# A minibinder against the KH-like domain of Der

The surface covered in this study was a stretch of β-sheet, with an adjoining helix and loops, on the KH-like domain of the GTPase Der from Brucella suis biovar 1. It presented valines, threonines and a tyrosine among several lysines and arginines.

Target sequence: RRISTGRLNRWLEGVIAHQPPPAVSGRRLKVKYMTQVKTRPPGFVVSCSRPDAMPQSYVRYLINGLRETFDMPGVPIRLSLRTSD

The starting binder was a helical miniprotein of 74 residues: MSKEEREFIKFVVDAYVEDLMSGEASPEEVFEVVLELVDIFKGRGDRRYARKVFREILREYRRKLREELRRRGQ

A model of the two together, with the target as the first chain:
């Protein structure tokens, strides 16, 4: 019904280690943790330092990775970014 | 309370209050997720801290519910 938060964050750690978000304005975007908040359709929230600066291409990268890793082919996925402050 | 703790609590409250309002998650489901997030945030389990964070979620949920009832004239 929900992907466990532990699985999500282990996956997220691996994704960030392999392909971190690009630096914006000379500063790295920090991605901290995530959780699933909805199941129909699957909806996720990610804590990051500057949500407004996150490139849309990176958001798509995360969504595609979720879809592939957790077997959600063709499933609409909502991913929201929120500032940790 | 540290800046990191305030940021964590705000993230969790913002993530889950609307789910409670909409009925997408039960309070029990939310507490289980809070336990998991605290484990990630603290690097170890901390049930007392998870209960503290969960109370903040419930406090905000009840505040929003009262606001909604007031808007309806009830």
């Amino acid at each position: 019904r929900r992907i466990s938060t532990g699985r999500l964050n282990r996956w997220l750690e691996g994704v960030i280690a392999h392909q971190p978000p690009p630096a914006v304005s000379g500063r790295r975007l920090k991605v901290k943790y995530m959780t699933q908040v909805k199941t129909r359709p699957p909806g996720f929230v990610v804590s990051c330092s500057r949500p407004d600066a996150m490139p849309q291409s990176y958001v798509r990268y995360l969504i595609n990775g979720l879809r592939e890793t957790f077997d959600m082919p063709g499933v609409p996925i909502r991913l929201s970014l929120r500032t940790s402050d | 309370m540290s800046k990191e703790e305030r940021e964590f609590i705000k993230f969790v409250v913002d993530a889950y209050v609307e789910d409670l309002m909409s009925g997408e998650a039960s309070p029990e489901e939310v507490f289980e997720v809070v336990l998991e997030l605290v484990d990630i945030f603290k690097g170890r389990g901390d049930r007392r801290y998870a209960r503290k964070v969960f109370r903040e979620i419930l406090r905000e949920y009840r505040r929003k519910l009262r606001e909604e009832l007031r808007r309806r004239g009830q």

All structures and binding effects described here were computed, and none were measured. Each trial mutated the best design so far, called the template, and was compared with it.

## Trial 1: E7K and D14T

Together, E7K and D14T were expected to weaken binding. They removed two negative charges from binder helix 1 and added a positive one. Neither the starting design nor the mutant could be placed reliably on the target, so no contacts explained the decline. The starting design remained the template.

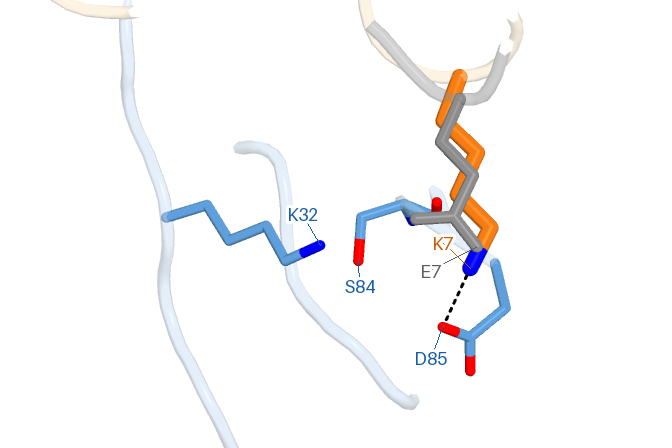
E7K is shown with target K32, S84 and D85, with the old side chain in gray, the new one in orange and target residues in blue. Here and below, any dashes link polar atoms that lie close in one sampled model; some don't hold up in repeat predictions, and the text doesn't count them.

## Trial 2: F8I and E29Q

The binder received F8I and E29Q, and the predicted outcome was essentially no change. An aromatic ring in helix 1 became a smaller branched side chain, and an acid in helix 2 became a neutral amide. The binding mode was still uncertain, and neither mutation was kept.

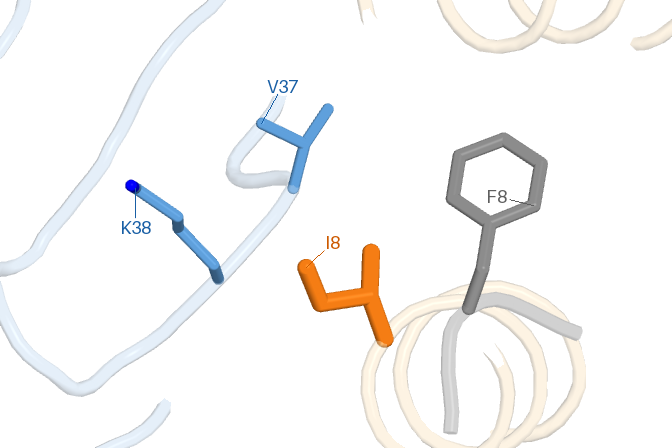
F8I is shown with target V37 and K38, the old binder superimposed on the new pose.

## Trial 3: D14E

The computed verdict on D14E was roughly unchanged binding. The mutation preserved a negative charge in helix 1 and extended its reach by one methylene group. With no dependable placement before or after, its partners were unknown. The template kept D14.

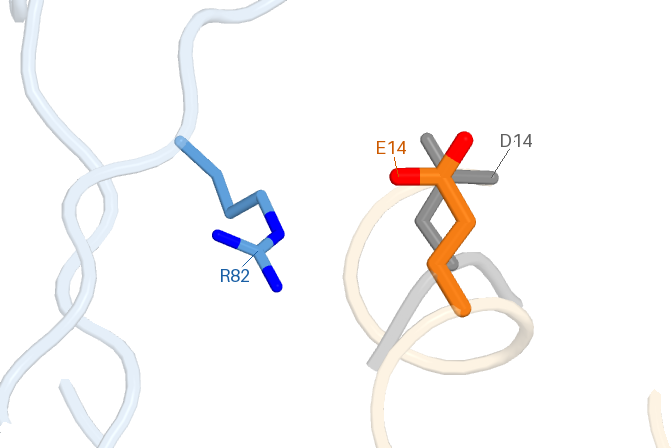
D14E is shown with target R82.

## Trial 4: D19E and I40S

With D19E and I40S, predicted binding stayed about where it was. The first lengthened an acid in helix 1, and the second exchanged a hydrophobic side chain in helix 2 for a small polar one. The complex remained poorly defined, so this said little about either position. Both were dropped.

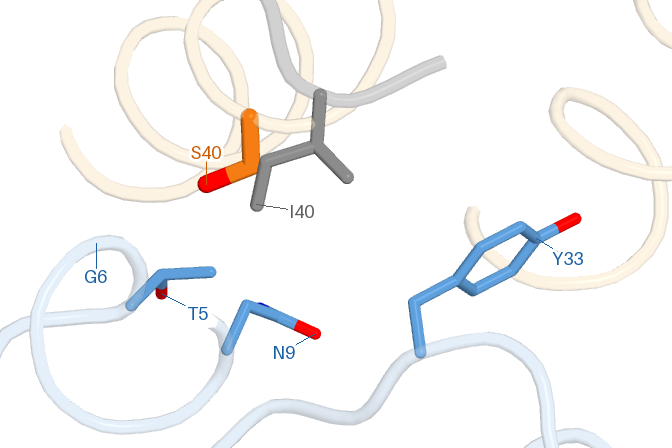
I40S is shown with target T5, G6, N9 and Y33.

## Trial 5: A15V

A15V was expected to leave binding much as it was. Valine added two methyl groups at this helix 1 position, but without a settled interface there was no telling whether they would fit against the target. Alanine was retained.

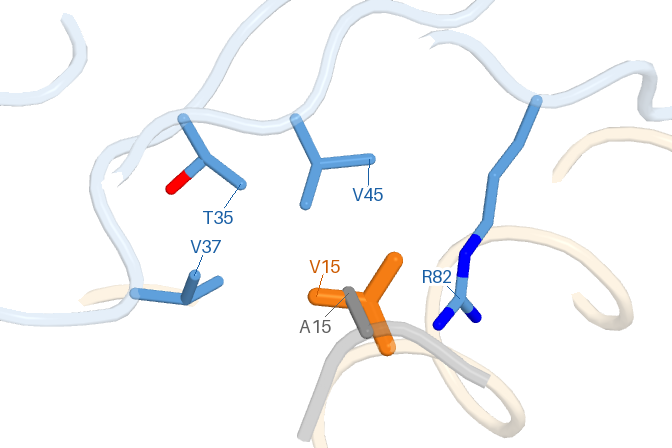
A15V is shown with target T35, V37, V45 and R82.

## Trial 6: Y16M

Y16M was introduced into helix 1, and the modelled outcome was a decline in binding. Flexible methionine lacked both the flat ring and the hydrogen-bonding hydroxyl of tyrosine. Either loss might have mattered, though the structures were too uncertain to show which. The mutation was discarded.

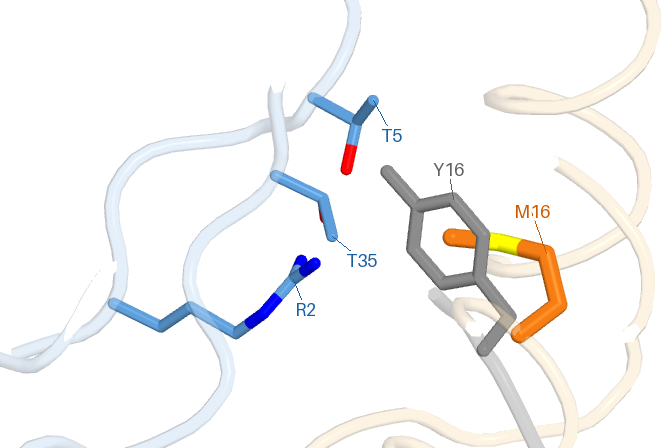
Y16M is shown with target R2, T5 and T35, the old binder superimposed on the new pose.

## Trial 7: L37D

The verdict on L37D was reduced predicted binding. Aspartate put a charge in place of a hydrophobic side chain in helix 2. It is costly to bury and forms helices less readily than leucine, but no trustworthy contacts supported either explanation. The starting design was still the template.

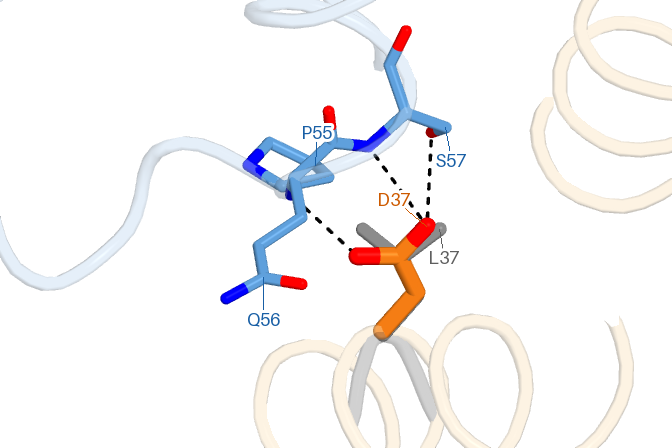
L37D is shown with target P55, Q56 and S57, the old binder superimposed on the new pose.

## Trial 8: A25F

With A25F, predicted binding rose sharply. The binder now took up a well-defined position, with F25, in the loop between helices 1 and 2, resting against target R2, V37 and T39.

A phenyl ring can cover a valine, a threonine methyl group and the aliphatic stem of an arginine far more fully than alanine can. That extra nonpolar contact plausibly anchored the loop and so helped orient the helices. The A25F design became the template.

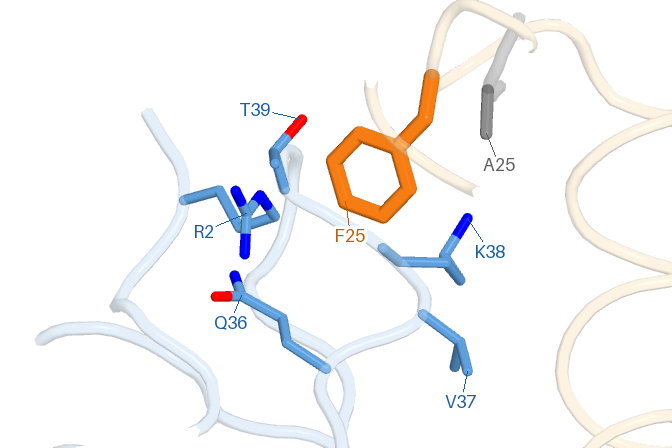
A25F is shown with target R2, Q36, V37, K38 and T39.

## Trial 9: I40V

I40V was expected to improve binding. In helix 2, I40 had touched target N9 and Y33, whereas valine, one carbon smaller, kept only the contact with N9.

Losing a contact did not itself explain a gain. One possibility was that the shorter side chain let the helix sit more comfortably while still offering a nonpolar surface. I40V joined A25F in the template.

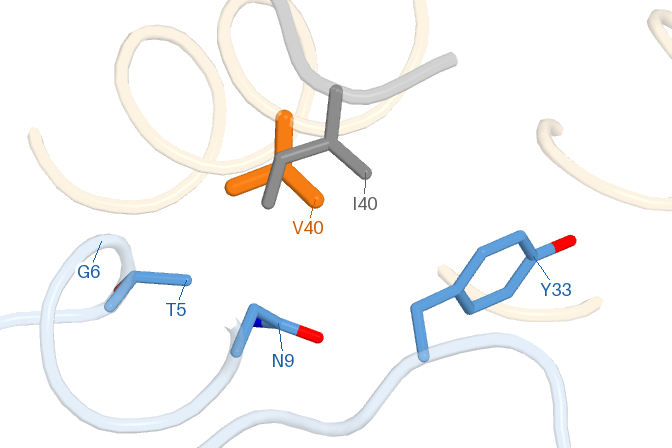
I40V is shown with target T5, G6, N9 and Y33.

## Trial 10: V33Q

The binder received V33Q in helix 2, and the predicted outcome was a large decline. V33 had lain against target R2. Glutamine kept that contact and added hydrogen bonds to the backbone and side chain of target T5.

Elsewhere, binder Y16 gained a hydrogen bond to target T5, while target R2 gained a salt bridge with binder D19 and contact with binder F25. Binder E7 also escaped the like charge of target D85. However, binder F11 lost contact with target T35, and the backbone hydrogen bond between binder D14 and target R82 disappeared. The new polar bonds may not have repaid the cost of stripping water from glutamine and disturbing helix 1. V33 was retained.

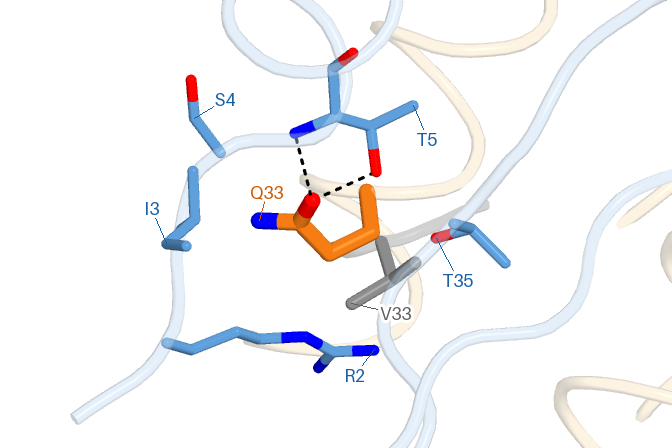
V33Q is shown with target R2, I3, S4, T5 and T35.

## Trial 11: I9L and D19S

The computed verdict on I9L with D19S, both in helix 1, was reduced binding. Binder position 9 made no persistent target contact as either residue. D19 had leaned against target V37, and serine instead formed a hydrogen bond to that residue's backbone.

Contacts near the start of the helix rearranged. The salt bridge to target K32 passed from binder E7 to E4, binder K3 met target D85 as E7 left it, and binder F11 lost contact with target Y33. This might have caused the decline, but neither mutation could be singled out. The pair was dropped.

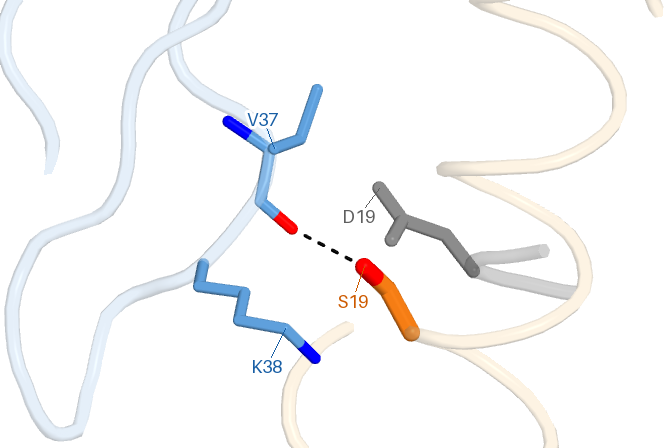
D19S is shown with target V37 and K38.

## Trial 12: D19S and R59K

With D19S and R59K, predicted binding went up. S19 again replaced a packing contact with a hydrogen bond to the backbone of target V37. Binder position 59, in helix 3, kept its positive charge and had no lasting contact with the target before or after.

A small hydroxyl seemed well suited to approaching exposed backbone, but D19S was never tested alone. Because the same bond had formed in trial 11, the opposite outcomes pointed to an influence of I9L, R59K or both, despite their lack of steady contacts. D19S and R59K both entered the template.

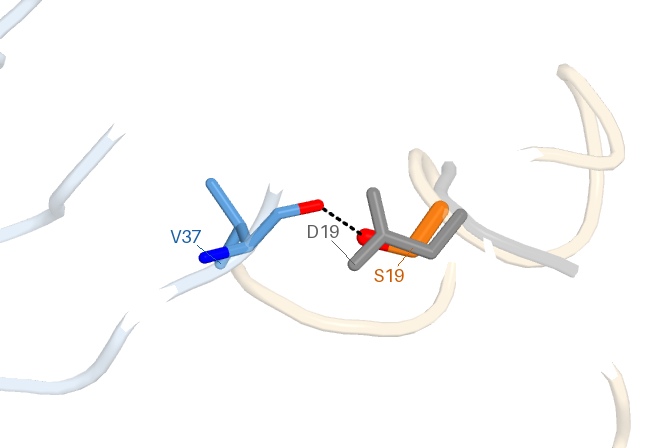
D19S is shown with target V37.

## Trial 13: Y16L and V33Q

Y16L combined with V33Q was expected to weaken binding. Binder Y16 had packed against target T35 and V37 and hydrogen-bonded to T35 and the backbone of Q36. Leucine kept only the V37 contact. At binder position 33, packing against target R2 gave way to hydrogen bonds with target R2, T5 and T35 and the backbones of T5 and Q36.

The binder shifted. Its E4 reached target S84 and D85 and its E5 met target Y33, while its E7 lost the salt bridge to target K32 and moved away from S84 and D85. As in trial 10, new glutamine hydrogen bonds accompanied a poorer result. Neither mutation was kept.

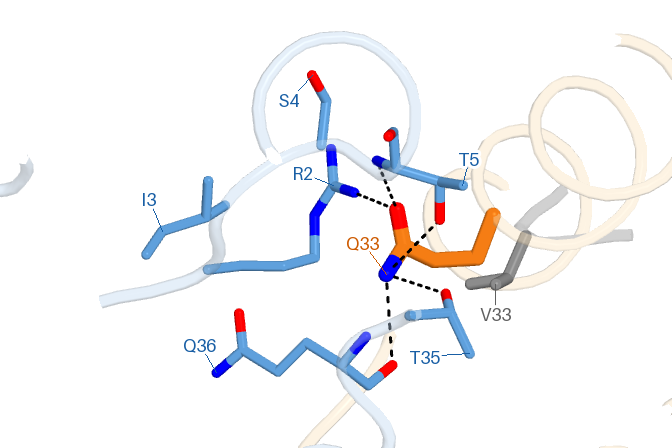
V33Q is shown with target R2, I3, S4, T5, T35 and Q36.

## Trial 14: Y16L

Y16L was made alone, and the modelled outcome was a decline in binding. Leucine again touched only target V37, and the binder shifted with the same changes at its E4, E5 and E7.

Y16L was therefore enough to produce both a shift and a decline without V33Q. Together with Y16M, this suggested that hydrophobicity alone was insufficient here. Tyrosine probably suited this strand because its ring could cover side chains while its hydroxyl engaged polar groups. The template kept Y16.

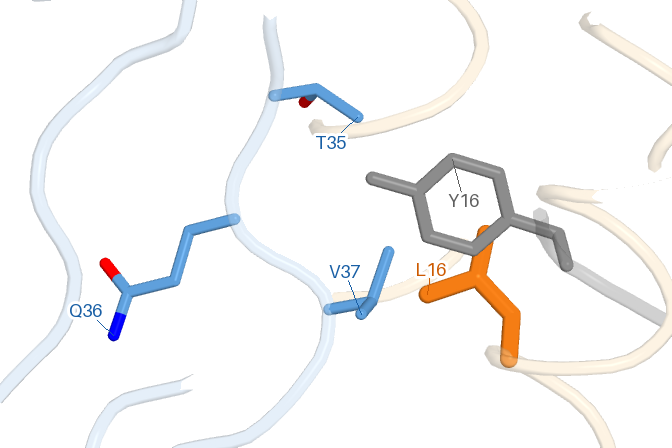
Y16L is shown with target T35, Q36 and V37.

## Trial 15: A15W

The verdict on A15W was greatly reduced predicted binding. In helix 1, A15 had only grazed target T35, V37 and R82, whereas tryptophan pressed against target V37, V45 and R82. Binder F11 exchanged target V46 for S84, binder E7 traded packing with target S84 for a backbone hydrogen bond, and the backbone hydrogen bond between binder D14 and target R82 was lost.

The indole probably needed more room than lay between helix and sheet, displacing its neighbours. The smaller A15V had been neutral, though in a binder with no settled position. A15W was discarded.

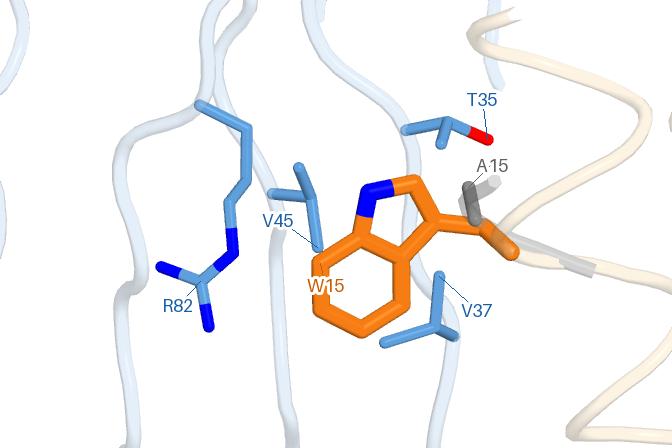
A15W is shown with target T35, V37, V45 and R82.

## The final design and what the target wants

The best design came from trial 12 and carried D19S, A25F, I40V and R59K. It had a confidently modelled interface and was predicted to bind far better than the start.

Final sequence: MSKEEREFIKFVVDAYVESLMSGEFSPEEVFEVVLELVDVFKGRGDRRYARKVFREILKEYRRKLREELRRRGQ

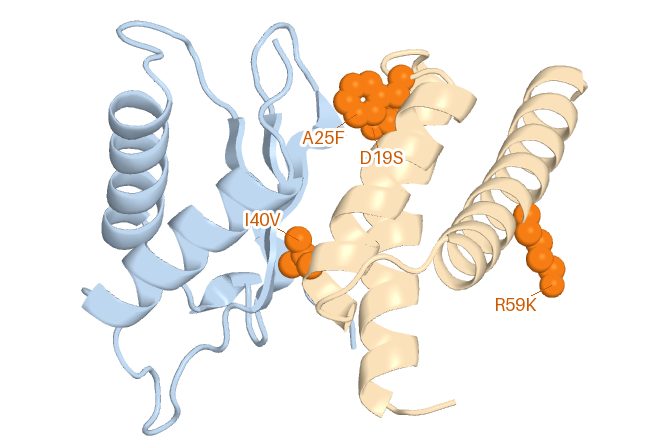
The final complex is shown with the target in pale blue, the binder in pale orange and the side chains that differ from the start as orange spheres.

The predictions favored an aromatic anchor at binder position 25, covering target V37 and T39, and tyrosine at position 16, combining packing and hydrogen bonds along target T35 to V37. In helix 2, they favored aliphatic side chains: V33 against target R2, L37 against target T5 and T35, and V40 against target T5 and N9. Alanine suited position 15. Serine at 19 reached the target V37 backbone, although it was favored only alongside R59K.

Other binder residues supported the modelled interface, though their individual contributions were not established. F8 lay against target Y33, and F11 spanned target Y33, T35 and V45 to S47. Around them, binder E7, E18, E24 and E36 formed salt bridges with target K32, R82, K38 and R2, respectively.

The predictions disfavored tryptophan at binder position 15, leucine or methionine at 16, glutamine at 33 and aspartate at 37. Overall, they favored closely fitted aromatic and aliphatic side chains bordered by acids, and added bulk or hydrogen bonds fared poorly where they disturbed that fit.